# Designing a minibinder for a DUF7342 family protein

The target, a DUF7342 family protein from Halomicroarcula marina: MVSSVHESVQADPNWVTLLENVYGASETDRRVFAVIADLDGPVTVDEIAERIHRHRSTVSRSLTRLVDAGLIERMTRDDSGPSYRYVYRMRDADALADEMHRLLSAWYVRMDERIGEFARQSA

The starting binder, 69 residues long: SKREQMREQIAKIDAALARVEDPDARDFLRKQRGAIENLLAVGPENPAASNLFDLINADVEAFLAKLNQ

Computed backbone of the complex, before any changes:
Amino acid sequence: MVSSVHESVQADPNWVTLLENVYGASETDRRVFAVIADLDGPVTVDEIAERIHRHRSTVSRSLTRLVDAGLIERMTRDDSGPSYRYVYRMRDADALADEMHRLLSAWYVRMDERIGEFARQSA
Amino acid sequence: SKREQMREQIAKIDAALARVEDPDARDFLRKQRGAIENLLAVGPENPAASNLFDLINADVEAFLAKLNQ
Repeated sequence: MVSSVHESVQADPNWVTLLENVYGASETDRRVFAVIADLDGPVTVDEIAERIHRHRSTVSRSLTRLVDAGLIERMTRDDSGPSYRYVYRMRDADALADEMHRLLSAWYVRMDERIGEFARQSA
Repeated sequence: SKREQMREQIAKIDAALARVEDPDARDFLRKQRGAIENLLAVGPENPAASNLFDLINADVEAFLAKLNQ
């Protein structure tokens, strides 16, 4: 049985490479992402901050980056009162995988061109 | 908009493919076209897609400039 997603995202060099190099995710971003993946449910900024021992503001900025990158989604609780809260969860696995494949494919095309240029200049 | 730029570059590549016969040049253009379509499908709102497009766009523009010399 494979390890949890939390462990894979932080320890597996291939996942670190994808998140860091293709998505531009910082170490904090990867930790926040791992917690959300591990919990498999909507979580608040405060729950994440407690779990990874970071200030709420640091986690909040990381969550914004992760939402913008399309790695997680933000939802509002249905509460028309003044105490509504944002919650965060993993995106649909198939949709996220599709985007990861498309980004990685485009990234490969660019890298392949750089490799070809290196070979041509060296000849 | 970035989305419009992506579509415009695809159109420029298609125009170039209509007049370019060299197989290596056509292979290059087809690969770049496919990459841009993938990035368009992800959407320029995604920072990774936007950044990768800028880099690929520069490669395509440089190539097209050589063709028009």

The site centers on a helical stretch of the target from E99 to E117, with V22, Y23 and D68 to G70 alongside. Binder helix 2 lies against target E99, R102, L103, A106, V109 and E113. The following loop and helix 3 reach target D68, A69, L103, W107, R110 and R114.

Every structure and binding effect described here is a computed prediction, not a measurement. Each variant alters the running best at two binder positions, so the outcome belongs to the pair.

## Variant 1

What do Q32→A and A48→N do to the starting design?

Result: The predicted effect is negative. Position 32 in helix 2 only grazes target V109, before and after. In helix 3, N48 rests against target L103 as alanine does. A polar amide may suit that hydrophobic neighbor poorly, though the contacts show no clear cause.

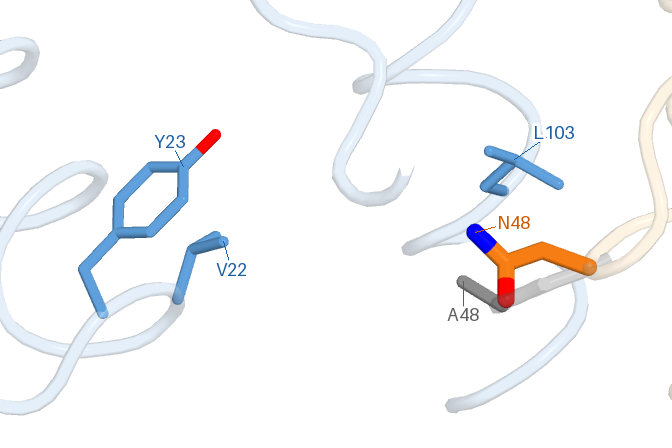
A48→N near target V22, Y23 and L103, with the old side chain gray, the new one orange and target residues blue. Dashes in these pictures mark polar contacts in a single prediction; some don't hold up in repeat predictions, and the text doesn't count them.

## Variant 2

How does the binder respond to Q32→M and V42→W?

Result: The pair is computed to be strongly unfavorable, and no reliable bound arrangement emerges. Binder Q32 is peripheral, whereas V42 in helix 2 nestles against target E99, R102 and L103. Tryptophan is plausibly too large for that space.

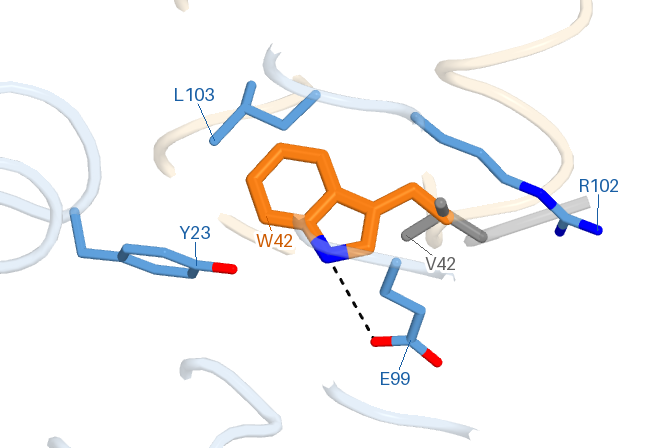
V42→W beside target Y23, E99, R102 and L103.

## Variant 3

What follows from V42→M with P47→L?

Result: The predicted effect is negative. Binder M42 keeps valine's partners, but L47, at the start of helix 3, largely loses proline's contact with target D68. Leucine offers an aspartate little, and flexible methionine may fit less snugly than valine.

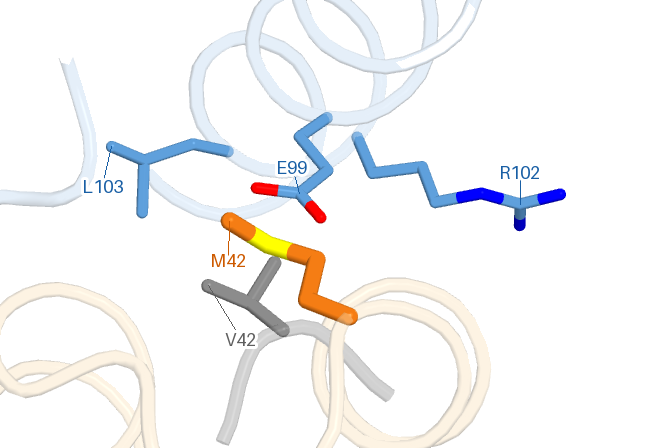
V42→M with target E99, R102 and L103.

## Variant 4

How do V42→I and I56→T compare with the running best?

Result: They are computed to be unfavorable. Binder I42 meets the same residues as valine. In helix 3, T56 still brushes target R110 but no longer A106. Binder L52 and L55 actually gain contacts, so the interface offers no obvious explanation.

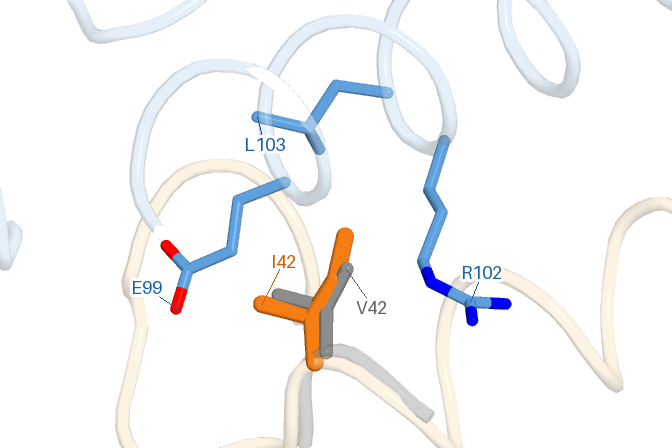
V42→I with target E99, R102 and L103.

## Variant 5

What happens with K31→R and A48→R?

Result: The predicted effect is strongly negative, with no dependable model of the complex. Binder K31 in helix 2 lies loosely near target V109 and D112, and arginine preserves its charge. The likelier cause is position 48, where a long, charged side chain replaces a methyl group against target L103.

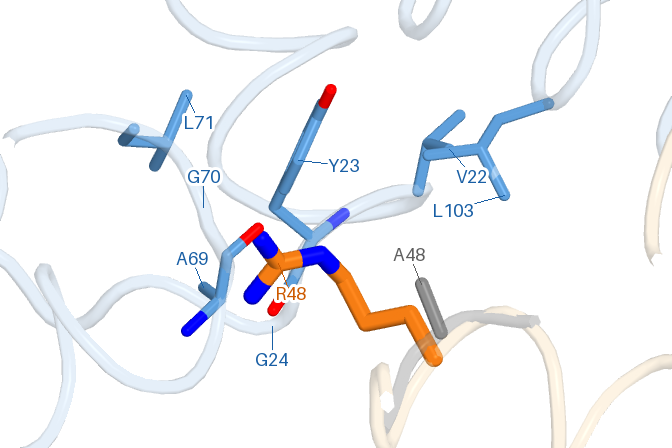
A48→R, overlaid on the earlier pose, near target V22, Y23, A69 and L103.

## Variant 6

What is the effect of P47→S and L64→F?

Result: The pair is computed to be favorable and becomes the running best. Binder S47 keeps the contact with target D68 and adds hydrogen bonds to the backbone of D68 and A69. Unlike proline, serine has both a backbone NH and a hydroxyl to donate. Binder A48 also gains contact with target Y23. Position 64 in helix 3 has no lasting target contact either way, so serine is the more likely contributor.

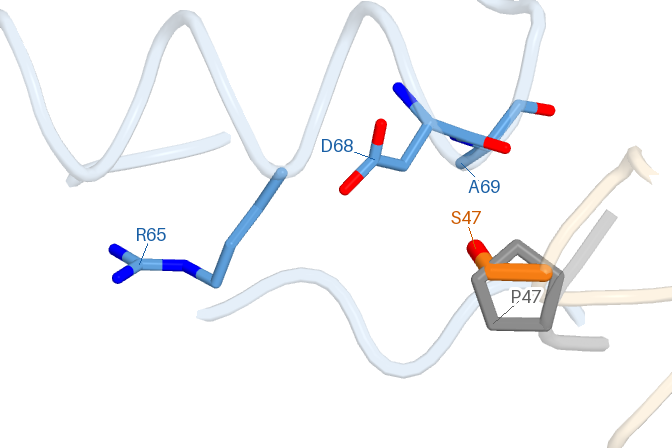
P47→S beside target R65, D68 and A69.

## Variant 7

How does this new design take V42→P and L55→N?

Result: The predicted effect is sharply negative. Binder P42 retains only a faint contact with target R102, while N55 in helix 3 still lies against target R110. Binder N38 and N46 lose their hydrogen bonds to target R102 and A69, and A48 leaves target L103. Proline may distort the end of helix 2 and displace its neighbors.

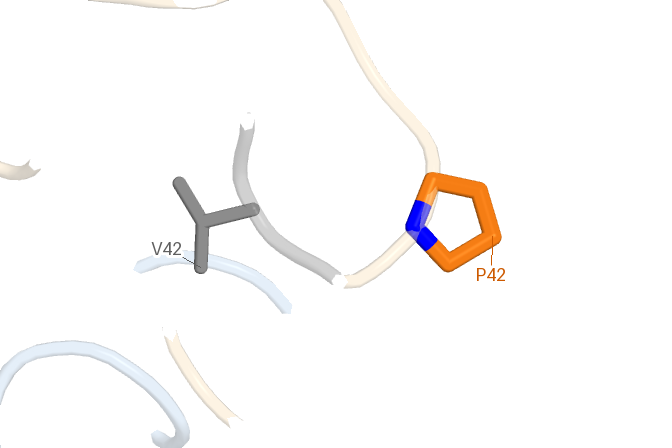
V42→P, with the old binder overlaid on the new pose and no target residue near enough to draw.

## Variant 8

What do E45→M and L55→I bring?

Result: They are computed to be very unfavorable. In the binder loop, E45 grazes target D68, but M45 finds no stable partner. Binder I55 stays against target R110. Binder N46 trades its hydrogen bond to the target A69 backbone for simple contact with A69 and G70, suggesting a shifted loop, despite a new hydrogen bond from binder G43 to target E99.

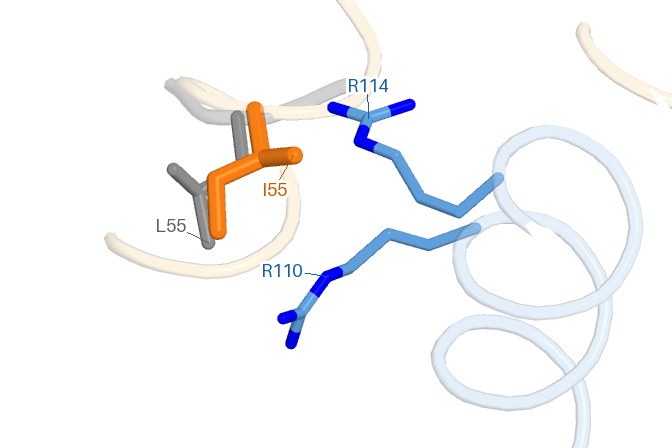
L55→I beside target R110 and R114.

## Variant 9

Where do F28→H and L55→W leave the design?

Result: The predicted effect is about neutral, and the running best is unchanged. In helix 2, H28 loses most of phenylalanine's contact with target E113, while W55 lies against target R110 as leucine does. Position 55 seems to have room for bulk. Like charges also approach: binder D59 nears target E113, and binder K66 nears target R120.

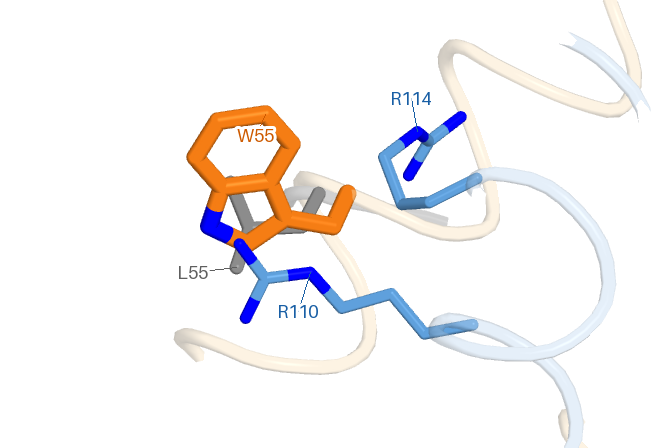
L55→W beside target R110 and R114.

## Variant 10

What comes of K31→E with V42→F?

Result: The computed effect is strongly unfavorable, and the binder cannot be placed with confidence. In the running best, binder K31 forms a salt bridge with target D112, which glutamate would repel. Phenylalanine at 42 probably crowds target E99, R102 and L103. Either could be responsible.

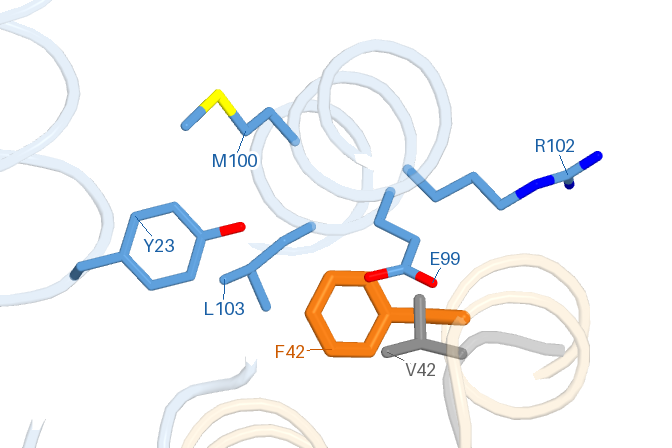
V42→F among target Y23, E99, R102 and L103.

## Variant 11

How does the design fare with N38→L and A48→R?

Result: Again the predicted effect is strongly negative, without a trustworthy pose. Leucine cannot make the side-chain hydrogen bond from binder N38, in helix 2, to target R102. Both variants carrying R48 lose their pose, suggesting that the space by target Y23 and L103 does not accommodate arginine.

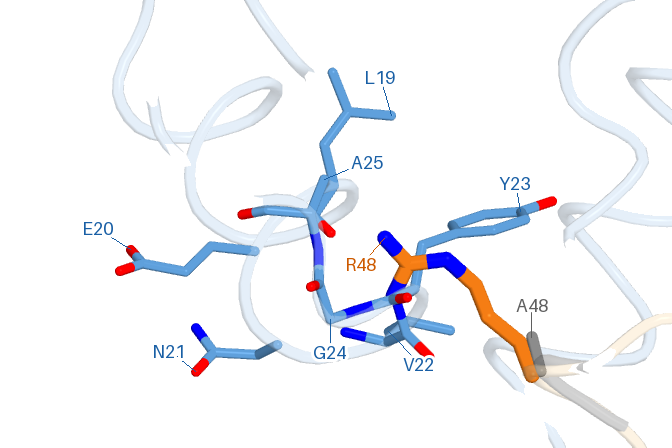
A48→R, overlaid on the earlier pose, near target V22, Y23 and G24.

## Variant 12

What changes with K31→V and I56→R?

Result: This pair is computed to be highly unfavorable, and the binding geometry becomes uncertain. Valine removes the binder's salt bridge to target D112. Binder I56 rests on target A106 in the running best, and arginine there would bring bulk and positive charge close to target R110.

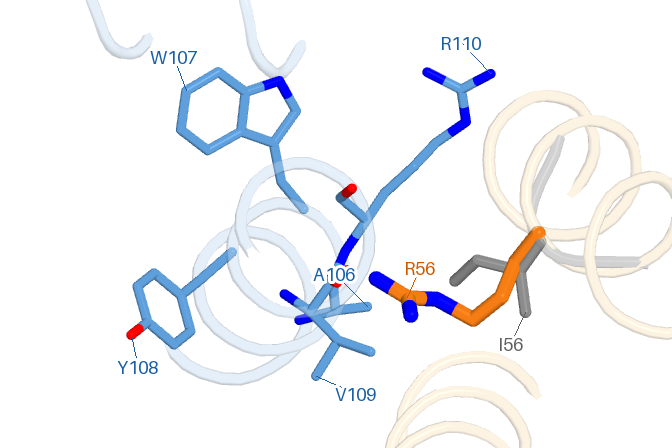
I56→R, overlaid on the earlier pose, near target A106, W107 and R110.

## Variant 13

What do A48→V and L55→E do?

Result: The predicted effect is positive, and this variant becomes the running best. Binder V48 keeps target Y23 and L103 and also reaches A69, apparently filling a small hydrophobic space. Binder E55 still lies along target R110 and now forms a salt bridge with it. Both changes make chemical sense, and neither is tested alone.

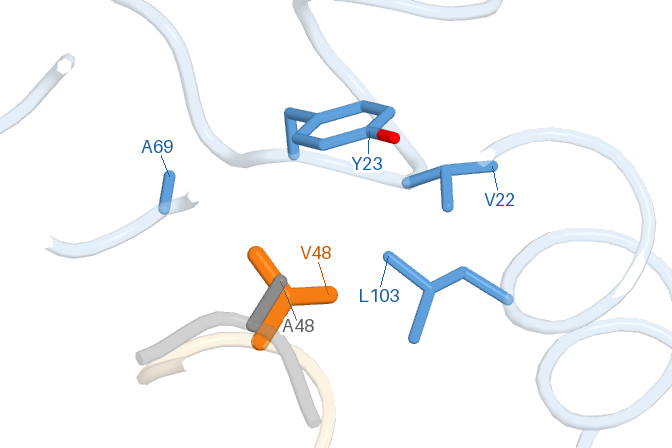
A48→V among target V22, Y23, A69 and L103.

## Variant 14

How does the updated design respond to A35→I and N38→Q?

Result: The computed effect is strongly unfavorable. In helix 2, I35 adds target R110 to alanine's partners, A106 and V109, and Q38 keeps the hydrogen bond to target R102. Although polar contacts form elsewhere, binder L39, L52 and E55 lose their packing against target A106, W107 and R110, respectively. The larger side chains may wedge the helices apart.

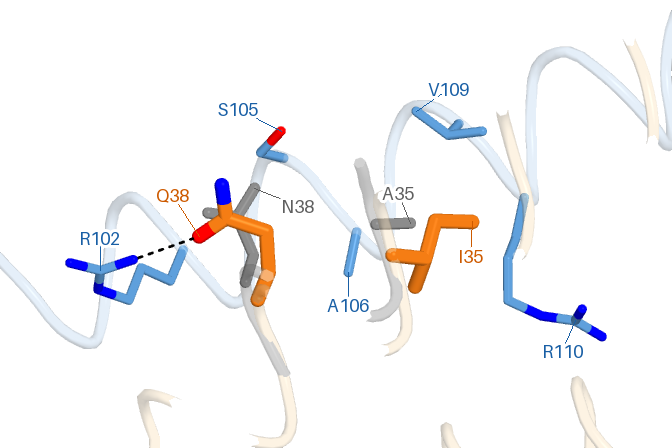
A35→I and N38→Q facing target R102, A106, V109 and R110.

## Variant 15

What follows from E45→Y and A49→I?

Result: A large negative effect is predicted. Binder Y45 has no consistent target contact, and I49 in helix 3 only skims target L103, as alanine does. Binder N46 loses its hydrogen bond to target A69, and S47 its packing on target D68. As with M45, replacing E45 may unsettle the loop.

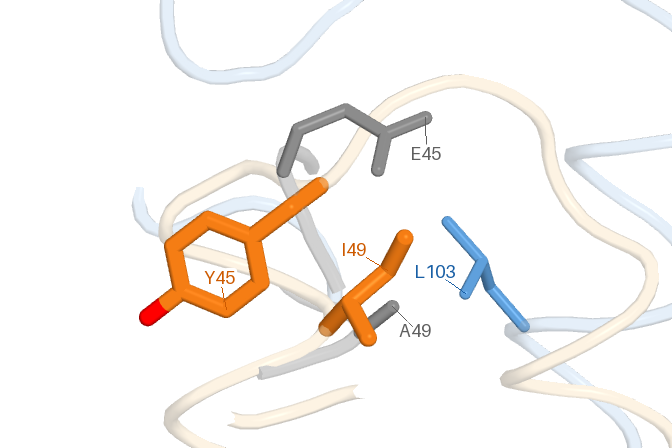
A49→I and E45→Y, with target L103.

## Variant 16

What happens with F28→W and L52→R?

Result: They are computed to be very unfavorable, leaving no credible pose. Binder L52 in helix 3 sits against target L103, W107 and R110, so arginine would put a charge in a largely hydrophobic spot beside another arginine. The bigger ring at 28, facing target E113, may also contribute.

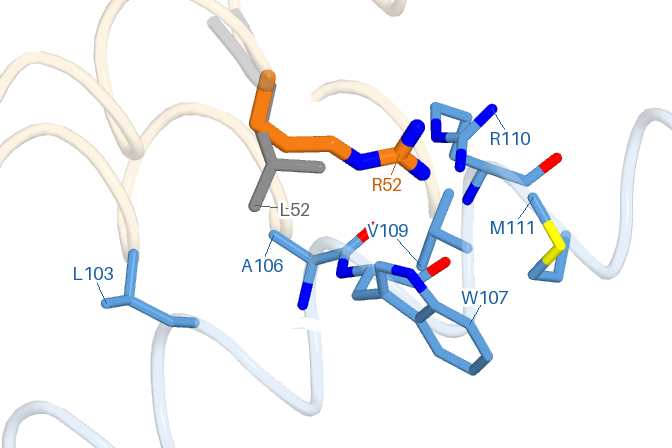
L52→R, overlaid on the earlier pose, near target L103, W107 and R110.

## Variant 17

How do S47→P and V48→Y compare with the running best?

Result: The predicted effect is strongly negative. Proline still touches target D68 but forfeits serine's hydrogen bonds. Binder Y48 reaches target V22 and G24 and hydrogen-bonds to the Y23 backbone, yet leaves L103. The new contacts apparently do not make up for those lost.

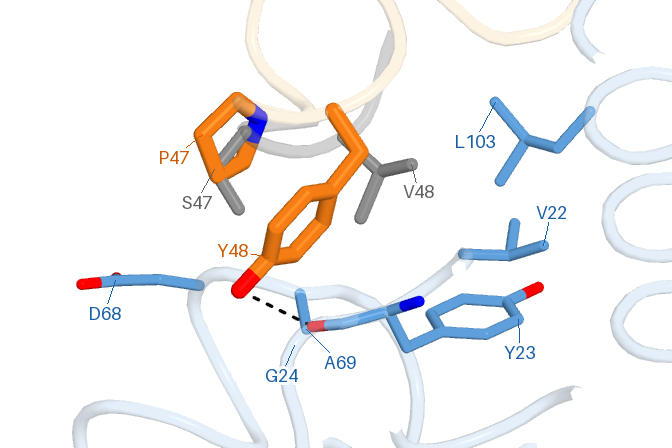
V48→Y and S47→P near target Y23, D68, A69 and L103.

## Variant 18

What is the effect of L39→H and V42→Q?

Result: The pair is computed to be strongly unfavorable, with no convincing bound structure. In helix 2, L39 covers target A106, and V42 meets target E99, R102 and L103. Making both polar probably undermines this hydrophobic packing.

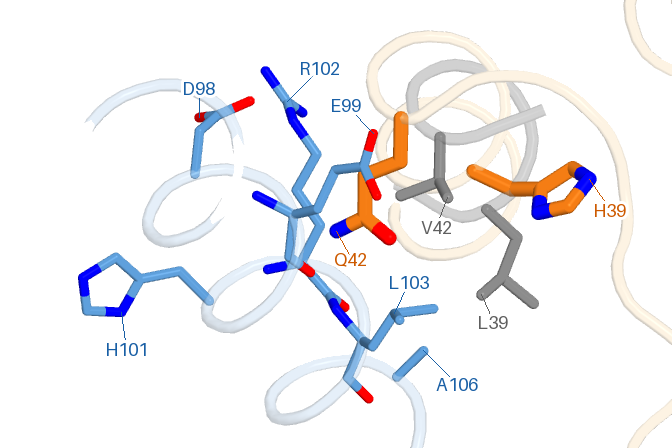
V42→Q and L39→H, overlaid on the earlier pose, near target E99, R102, L103 and A106.

## The overall best design

Variant 13 is the overall best, carrying P47→S, A48→V, L55→E and L64→F. Its interface is modelled with confidence, and its predicted binding is far better than the starting design's.

Its sequence: SKREQMREQIAKIDAALARVEDPDARDFLRKQRGAIENLLAVGPENSVASNLFDEINADVEAFFAKLNQ

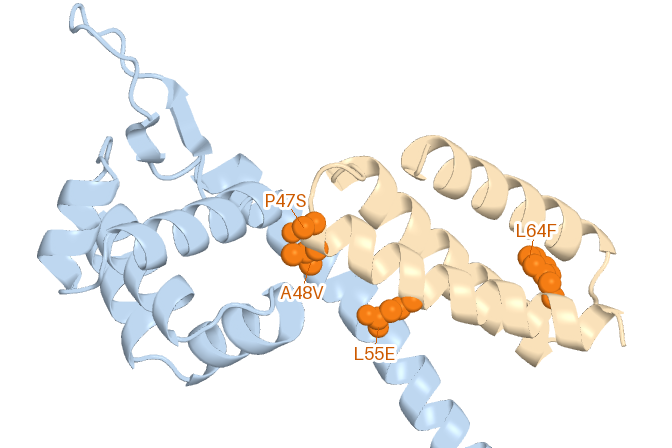
The final complex, with the target pale blue, the binder pale orange and side chains that differ from the start as orange spheres.

## What this target wants

The predictions favor a closely fitted, mostly nonpolar center: binder A35 and L39 over target A106, V42 against E99, R102 and L103, V48 among Y23, A69 and L103, and L52 against L103 and W107. Every variant that replaces V42 is computed to be unfavorable, even with isoleucine.

Around this center, they favor matched polar groups. Binder N46 and S47 hydrogen-bond to the target backbone at D68 and A69, and N38 to target R102. Binder K31, E55 and D59 pair with target D112, R110 and R114, respectively, while F28 rests against target E113.

The changes to avoid, inferred from paired substitutions, are aromatic, polar or proline residues at 42, extra bulk at 35, proline at 47, tyrosine at 48, arginine at 48, 52 or 56, and replacements for E45 that disturb the loop.